# Nanobody variants against the PA2567 GGDEF domain

The target is the GGDEF domain of the cyclic di-GMP phosphodiesterase PA2567 from Pseudomonas aeruginosa.

Target sequence: GALTVIAADLLPLALLNTIIRTLGYPFSNDLMLEARDRIRAELPDFTLYKISPTRFGLLLPRQQQEETESVCLRLLRAFESPVVCRGIPIKANVGLGVLPLADDTLDGDQDWLRLVVSAADDARDRGVGWARYNPP

Starting nanobody, numbered sequentially: EVQLLESGGGEVQPGGSLRLSCAASGFTFSLYIMSWYRQAPGKQREWVSTIDSGGSTFYAESVKGRFTISRDNAKNTLYLQMSSLRAEDTAVYYCARNRYTGGFVALPGAYDVWGQGTLVTVKP

All structures and binding effects here are computed predictions, not experimental measurements.

## A106I

Q: In the binder's CDR3 loop, A106 rests against target strand residue P89, and their backbones share a hydrogen bond. Does the A106I variant gain or lose predicted affinity compared with the starting sequence?

A: It loses a great deal, and no reliable bound arrangement emerges. With the backbones so close, isoleucine probably lacks room. The start remains the parent sequence, on which the next variant is built.

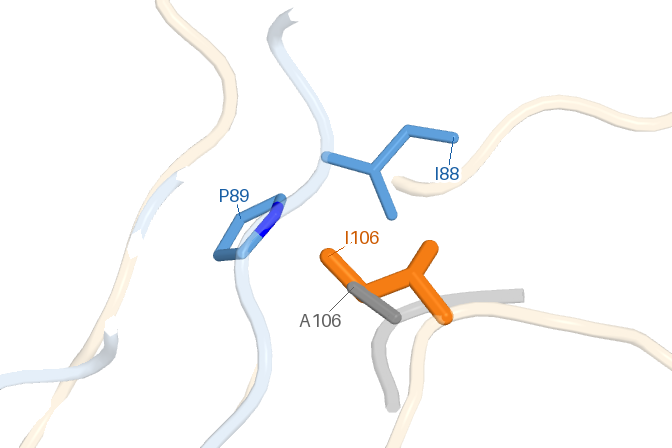
A106I near target I88 and P89, with the old side chain gray, the new one orange and target residues blue. These views use one predicted model apiece and draw its polar contacts as dashes; the description keeps to bonds found in a majority of the models.

## Y100F

Q: Binder Y100, in CDR3, touches target helix residues A14, L15 and T18, and hydrogen-bonds to T18. True or false: with Y100F, predicted binding falls below that of the parent sequence.

A: False; it improves slightly, and Y100F is carried forward. Phenylalanine meets the same residues without the hydrogen bond, suggesting that the ring matters more than the hydroxyl on this largely nonpolar patch.

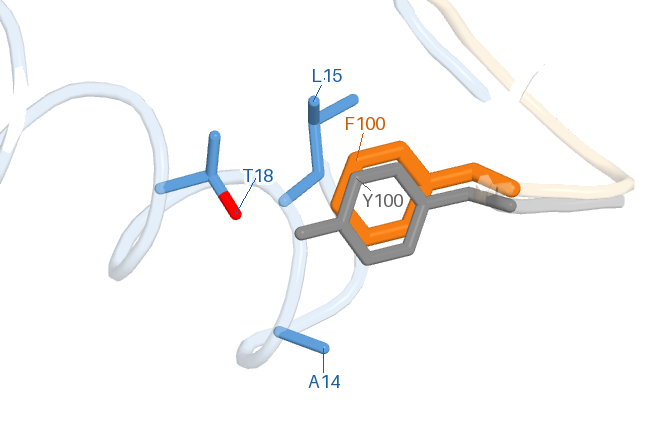
Y100F beside target A14, L15 and T18.

## G102I

Q: Binder G102, in CDR3, only grazes target P12, L15 and N93. Would the G102I variant be a stronger or weaker candidate for binding?

A: Weaker, by prediction, so the parent sequence stays. Isoleucine lies against target P12, N93 and R124. Its branched side chain may restrict the loop, though the contacts alone do not explain the loss.

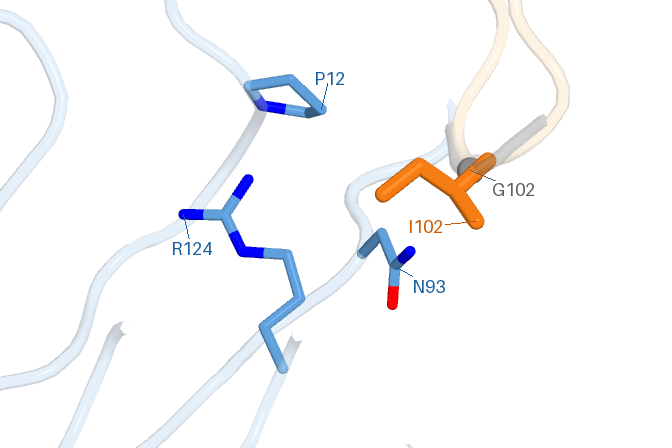
G102I with target P12, N93 and R124.

## G102D

Q: Suppose G102D puts a negative charge at that same lightly contacting position. What happens to predicted binding?

A: Binding decreases, and the replacement is dropped. Aspartate touches target P12 and forms a backbone hydrogen bond with N93. The cost of partly shielding its charge from water may outweigh these additions.

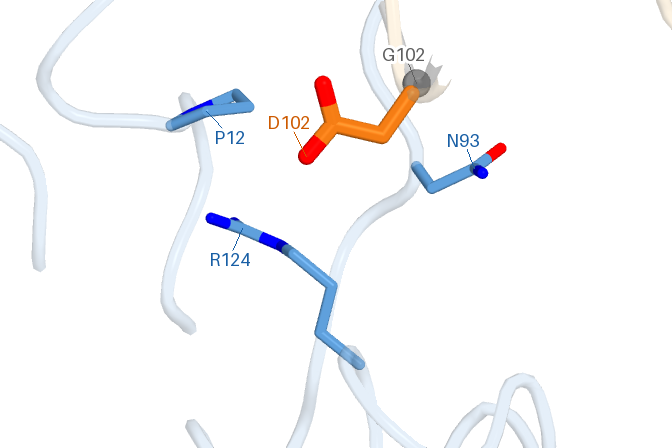
G102D with target P12, N93 and R124.

## G102Y

Q: G102Y places an aromatic ring where the binder's glycine skims target P12, L15 and N93. Does this variant gain or lose predicted affinity?

A: It loses heavily, so glycine stays. Tyrosine meets target P12 and makes a hydrogen bond to N93 involving the backbone, but binder V105 loses contact with target L15. Accommodating this side chain may disturb neighboring packing.

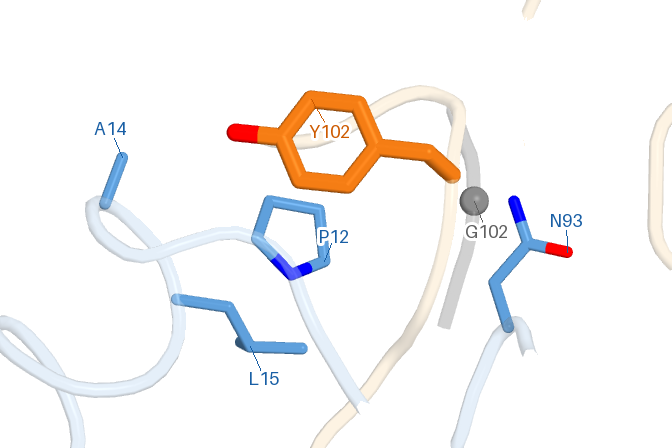
G102Y among target P12, A14, L15 and N93.

## G103L

Q: Binder G103, in CDR3, brushes target L15, K91, A92 and N93. True or false: with G103L, the binder is no longer expected to bind as well as the parent sequence.

A: True; predicted binding is far poorer, and the variant is set aside. Its placement on the target becomes uncertain, perhaps because leucine cannot fit between the target's helix and loop.

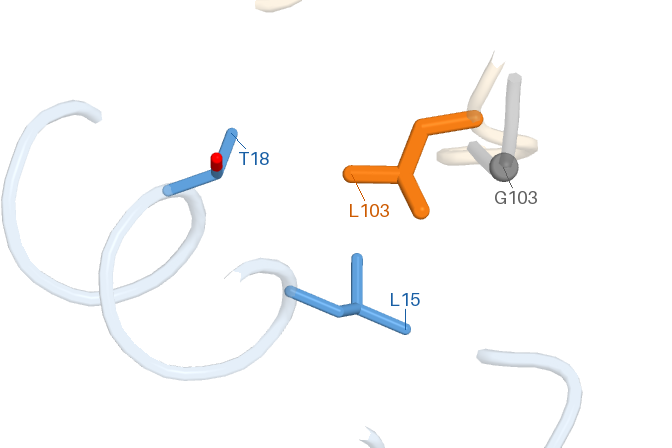
G103L near target L15 and T18, with the old binder overlaid on the new pose.

## F104W

Q: Binder F104, in CDR3, lies against target loop residue K91, with a hydrogen bond between their backbones. Would the F104W variant be a stronger or weaker candidate?

A: Stronger, the prediction suggests, and F104W joins Y100F in the parent sequence. Tryptophan keeps both K91 interactions and also reaches target P82 and P89. Its broader ring system probably covers these nonpolar prolines better.

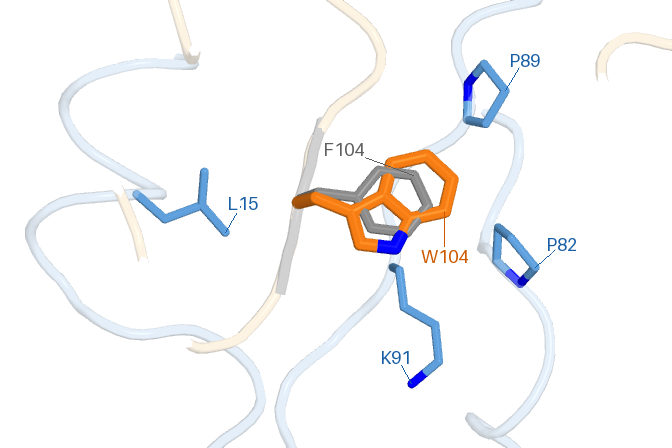
F104W with target L15, P82, P89 and K91.

## L107I

Q: Binder L107, in CDR3, nestles against target helix residues T22 and L23 and strand residue I88. If L107I is introduced, what happens to predicted binding?

A: Binding decreases sharply, so leucine is retained. The variant yields no dependable model of the complex. Both side chains are hydrophobic and equal in size, so the position of the branch likely matters.

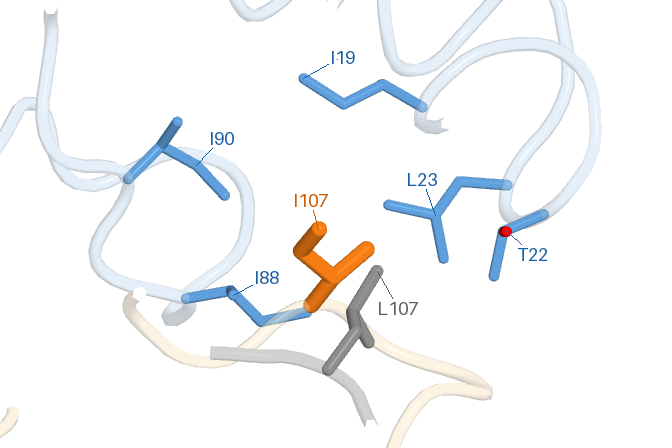
L107I among target I19, T22, L23, I88 and I90.

## W104I

Q: Binder W104 spans target P82, P89 and K91. Does the W104I variant gain or lose predicted affinity compared with the parent sequence?

A: It loses substantially and is not kept. No convincing binding geometry is found. Isoleucine is hydrophobic too, but presumably cannot supply the broad, flat face of an aromatic ring.

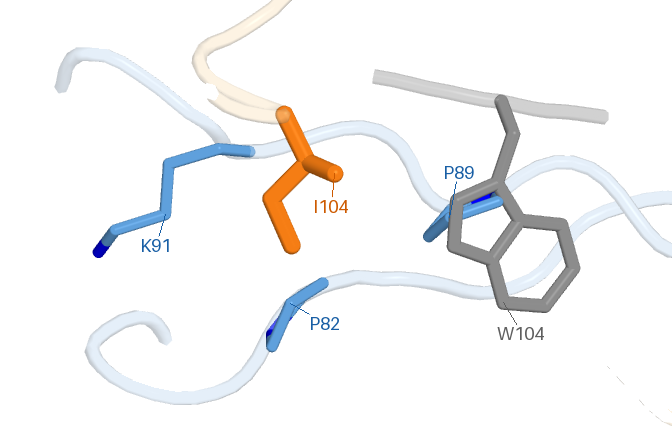
W104I near target P82, P89 and K91, with the old binder superimposed on the new pose.

## A106M

Q: Binder A106 touches target P89 and hydrogen-bonds to its backbone. True or false: with A106M, predicted binding falls short of the parent sequence's.

A: True, by a wide margin, so alanine stays. The binder cannot be placed with confidence. Flexible methionine fares poorly, as branched isoleucine does, which points to limited space.

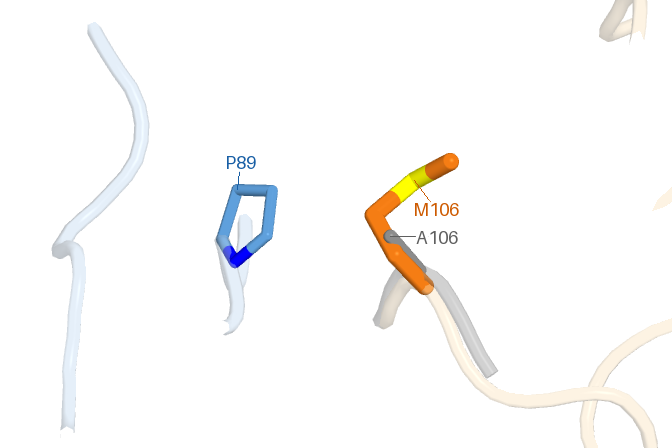
A106M beside target P89.

## G103A

Q: G103A adds a methyl group where the binder's glycine lightly meets target L15, K91, A92 and N93. Would this variant be a stronger or weaker candidate?

A: Neither; it is predicted to be about equivalent, and the parent sequence stands. Alanine contacts target P12 and N93. Binder R99 and T101 gain hydrogen bonds to target T18 and N93 respectively, and binder F100 reaches target P12. Meanwhile, binder F58, F100 and L107 lose their respective contacts with target K91, T18 and I88. The gains and losses appear to cancel.

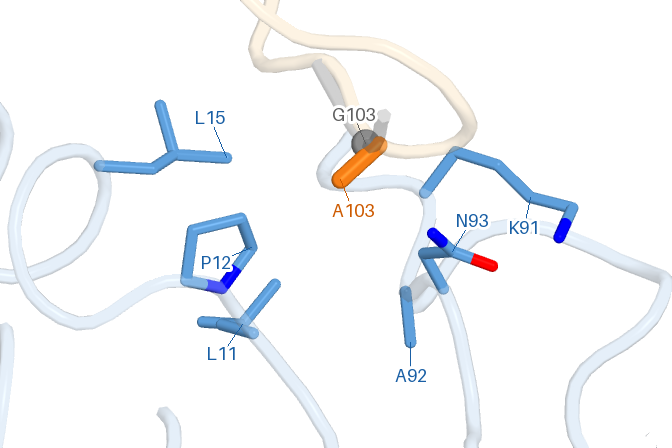
G103A among target L11, P12, L15, K91, A92 and N93.

## G103S

Q: Suppose G103S puts serine in place of that glycine, close to target L15 and the K91 to N93 loop. What happens to predicted binding?

A: Binding decreases greatly, and the replacement is discarded. The modelled complex is too uncertain to assign contacts. Since alanine is tolerated, the added hydroxyl may be too bulky or too polar here.

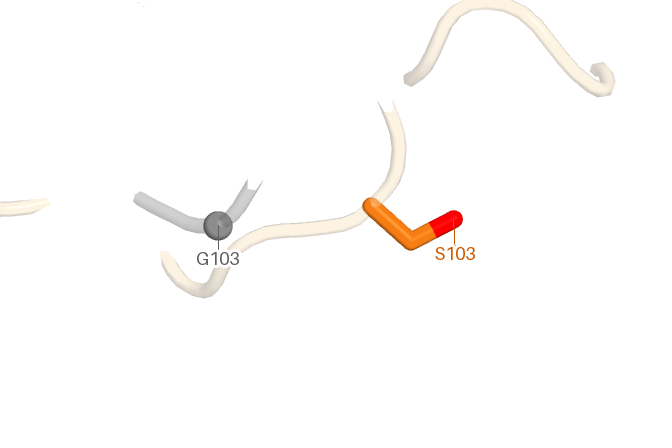
G103S with the old binder overlaid on the new pose and no target residue close enough to draw.

## W104Q

Q: Binder W104 covers target P82, P89 and K91 and hydrogen-bonds to the K91 backbone. Does the W104Q variant gain or lose predicted affinity?

A: It loses markedly, so tryptophan remains. No trustworthy bound structure results. Polar, flexible glutamine is probably a poor match for the proline rings, reinforcing the case for an aromatic side chain.

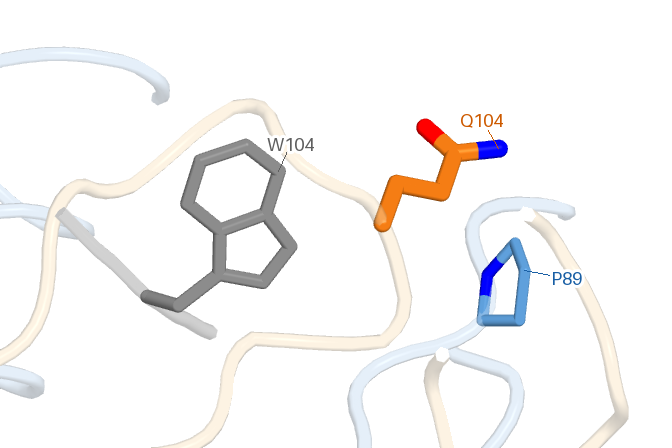
W104Q near target P89, with the old binder superimposed on the new pose.

## V105E

Q: Binder V105, in CDR3, sits against I19 on the target's helix and I90 on its strand. True or false: with V105E, the binder is no longer expected to bind as well as the parent sequence.

A: True; predicted binding is much weaker, and valine stays. The binder's position becomes unclear. Burying a negative charge between hydrophobic isoleucines is likely to be costly.

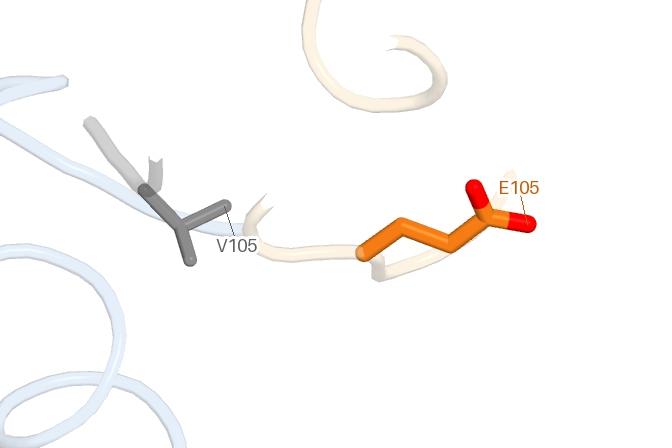
V105E with the old binder overlaid on the new pose and no target residue within drawing range.

## G102H

Q: Binder G102 has only glancing contact with target P12, L15 and N93. Would the G102H variant be a stronger or weaker candidate?

A: Neither; predicted binding seems equivalent, and the parent sequence is unchanged. Histidine leans on target N93, while binder R99 gains a hydrogen bond to target T18. That bond may offset a cost of replacing glycine. Size alone cannot explain why histidine is tolerated when isoleucine, aspartate and tyrosine are not.

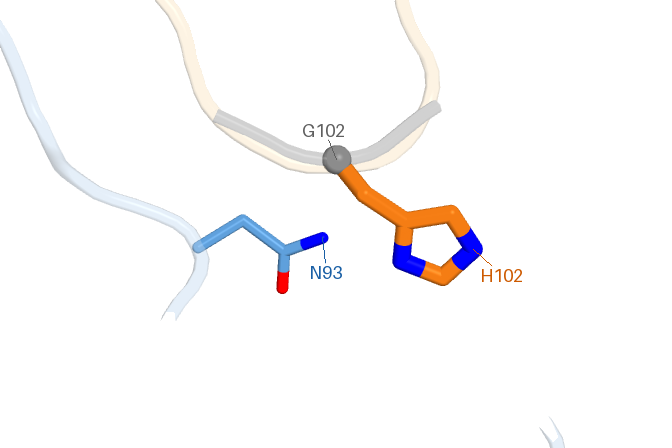
G102H beside target N93.

## G109A

Q: Binder G109, in CDR3, scarcely reaches target helix residue T18. If G109A is introduced, what happens to predicted binding?

A: Binding increases slightly, and G109A is kept. Alanine rests against target T22, a helical turn farther along. Its methyl group may fill a small gap or steady the loop.

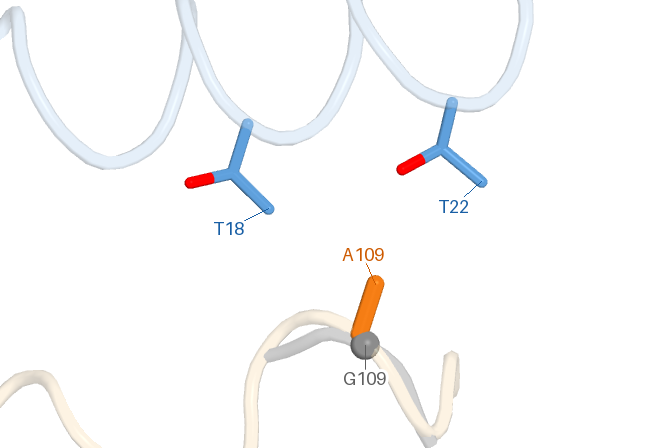
G109A beside target T18 and T22.

## Y100F+F104W+G109A

The best variant overall is Y100F+F104W+G109A. It is predicted to bind far better than the start, and its interface is modelled with confidence.

Final sequence: EVQLLESGGGEVQPGGSLRLSCAASGFTFSLYIMSWYRQAPGKQREWVSTIDSGGSTFYAESVKGRFTISRDNAKNTLYLQMSSLRAEDTAVYYCARNRFTGGWVALPAAYDVWGQGTLVTVKP

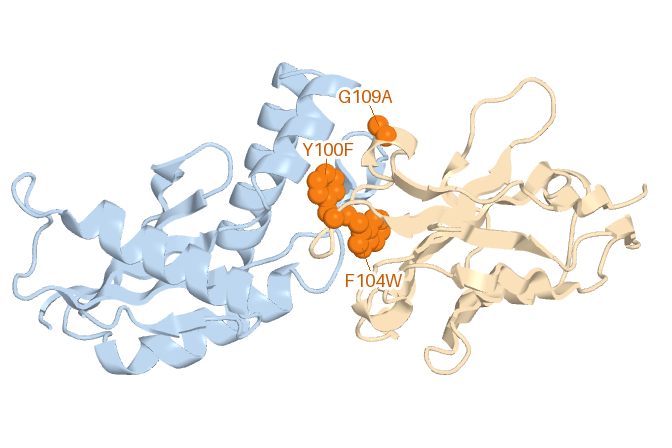
The final complex, with the target pale blue, the binder pale orange and the Y100F+F104W+G109A side chains as orange spheres.

The predictions favor a largely hydrophobic CDR3 that covers the target's helix and strand, with binder positions 104 and 106 forming backbone hydrogen bonds to target K91 and P89. Outside this loop, binder framework residue W47 touches target P89, and CDR2 residue F58 touches target P82 and K91; neither is varied here.

On the binder, the favored side chains are aromatic at 100 and 104: phenylalanine, by a slight margin, against the target helix, and tryptophan across target P82, P89 and K91. Valine at 105 suits target L15, I19 and I90, and leucine at 107 suits target T22, L23 and I88. Alanine is strongly preferred to the larger residues tried at 106, and slightly preferred to glycine at 109. Glycine serves at 102 and 103, where histidine and alanine, respectively, are tolerated without clear benefit.

The predictions argue against isoleucine, aspartate or tyrosine at binder position 102, going beyond alanine's size at 103 or 106, losing the aromatic ring at 104, placing a negative charge at 105, and even the conservative change to isoleucine at 107.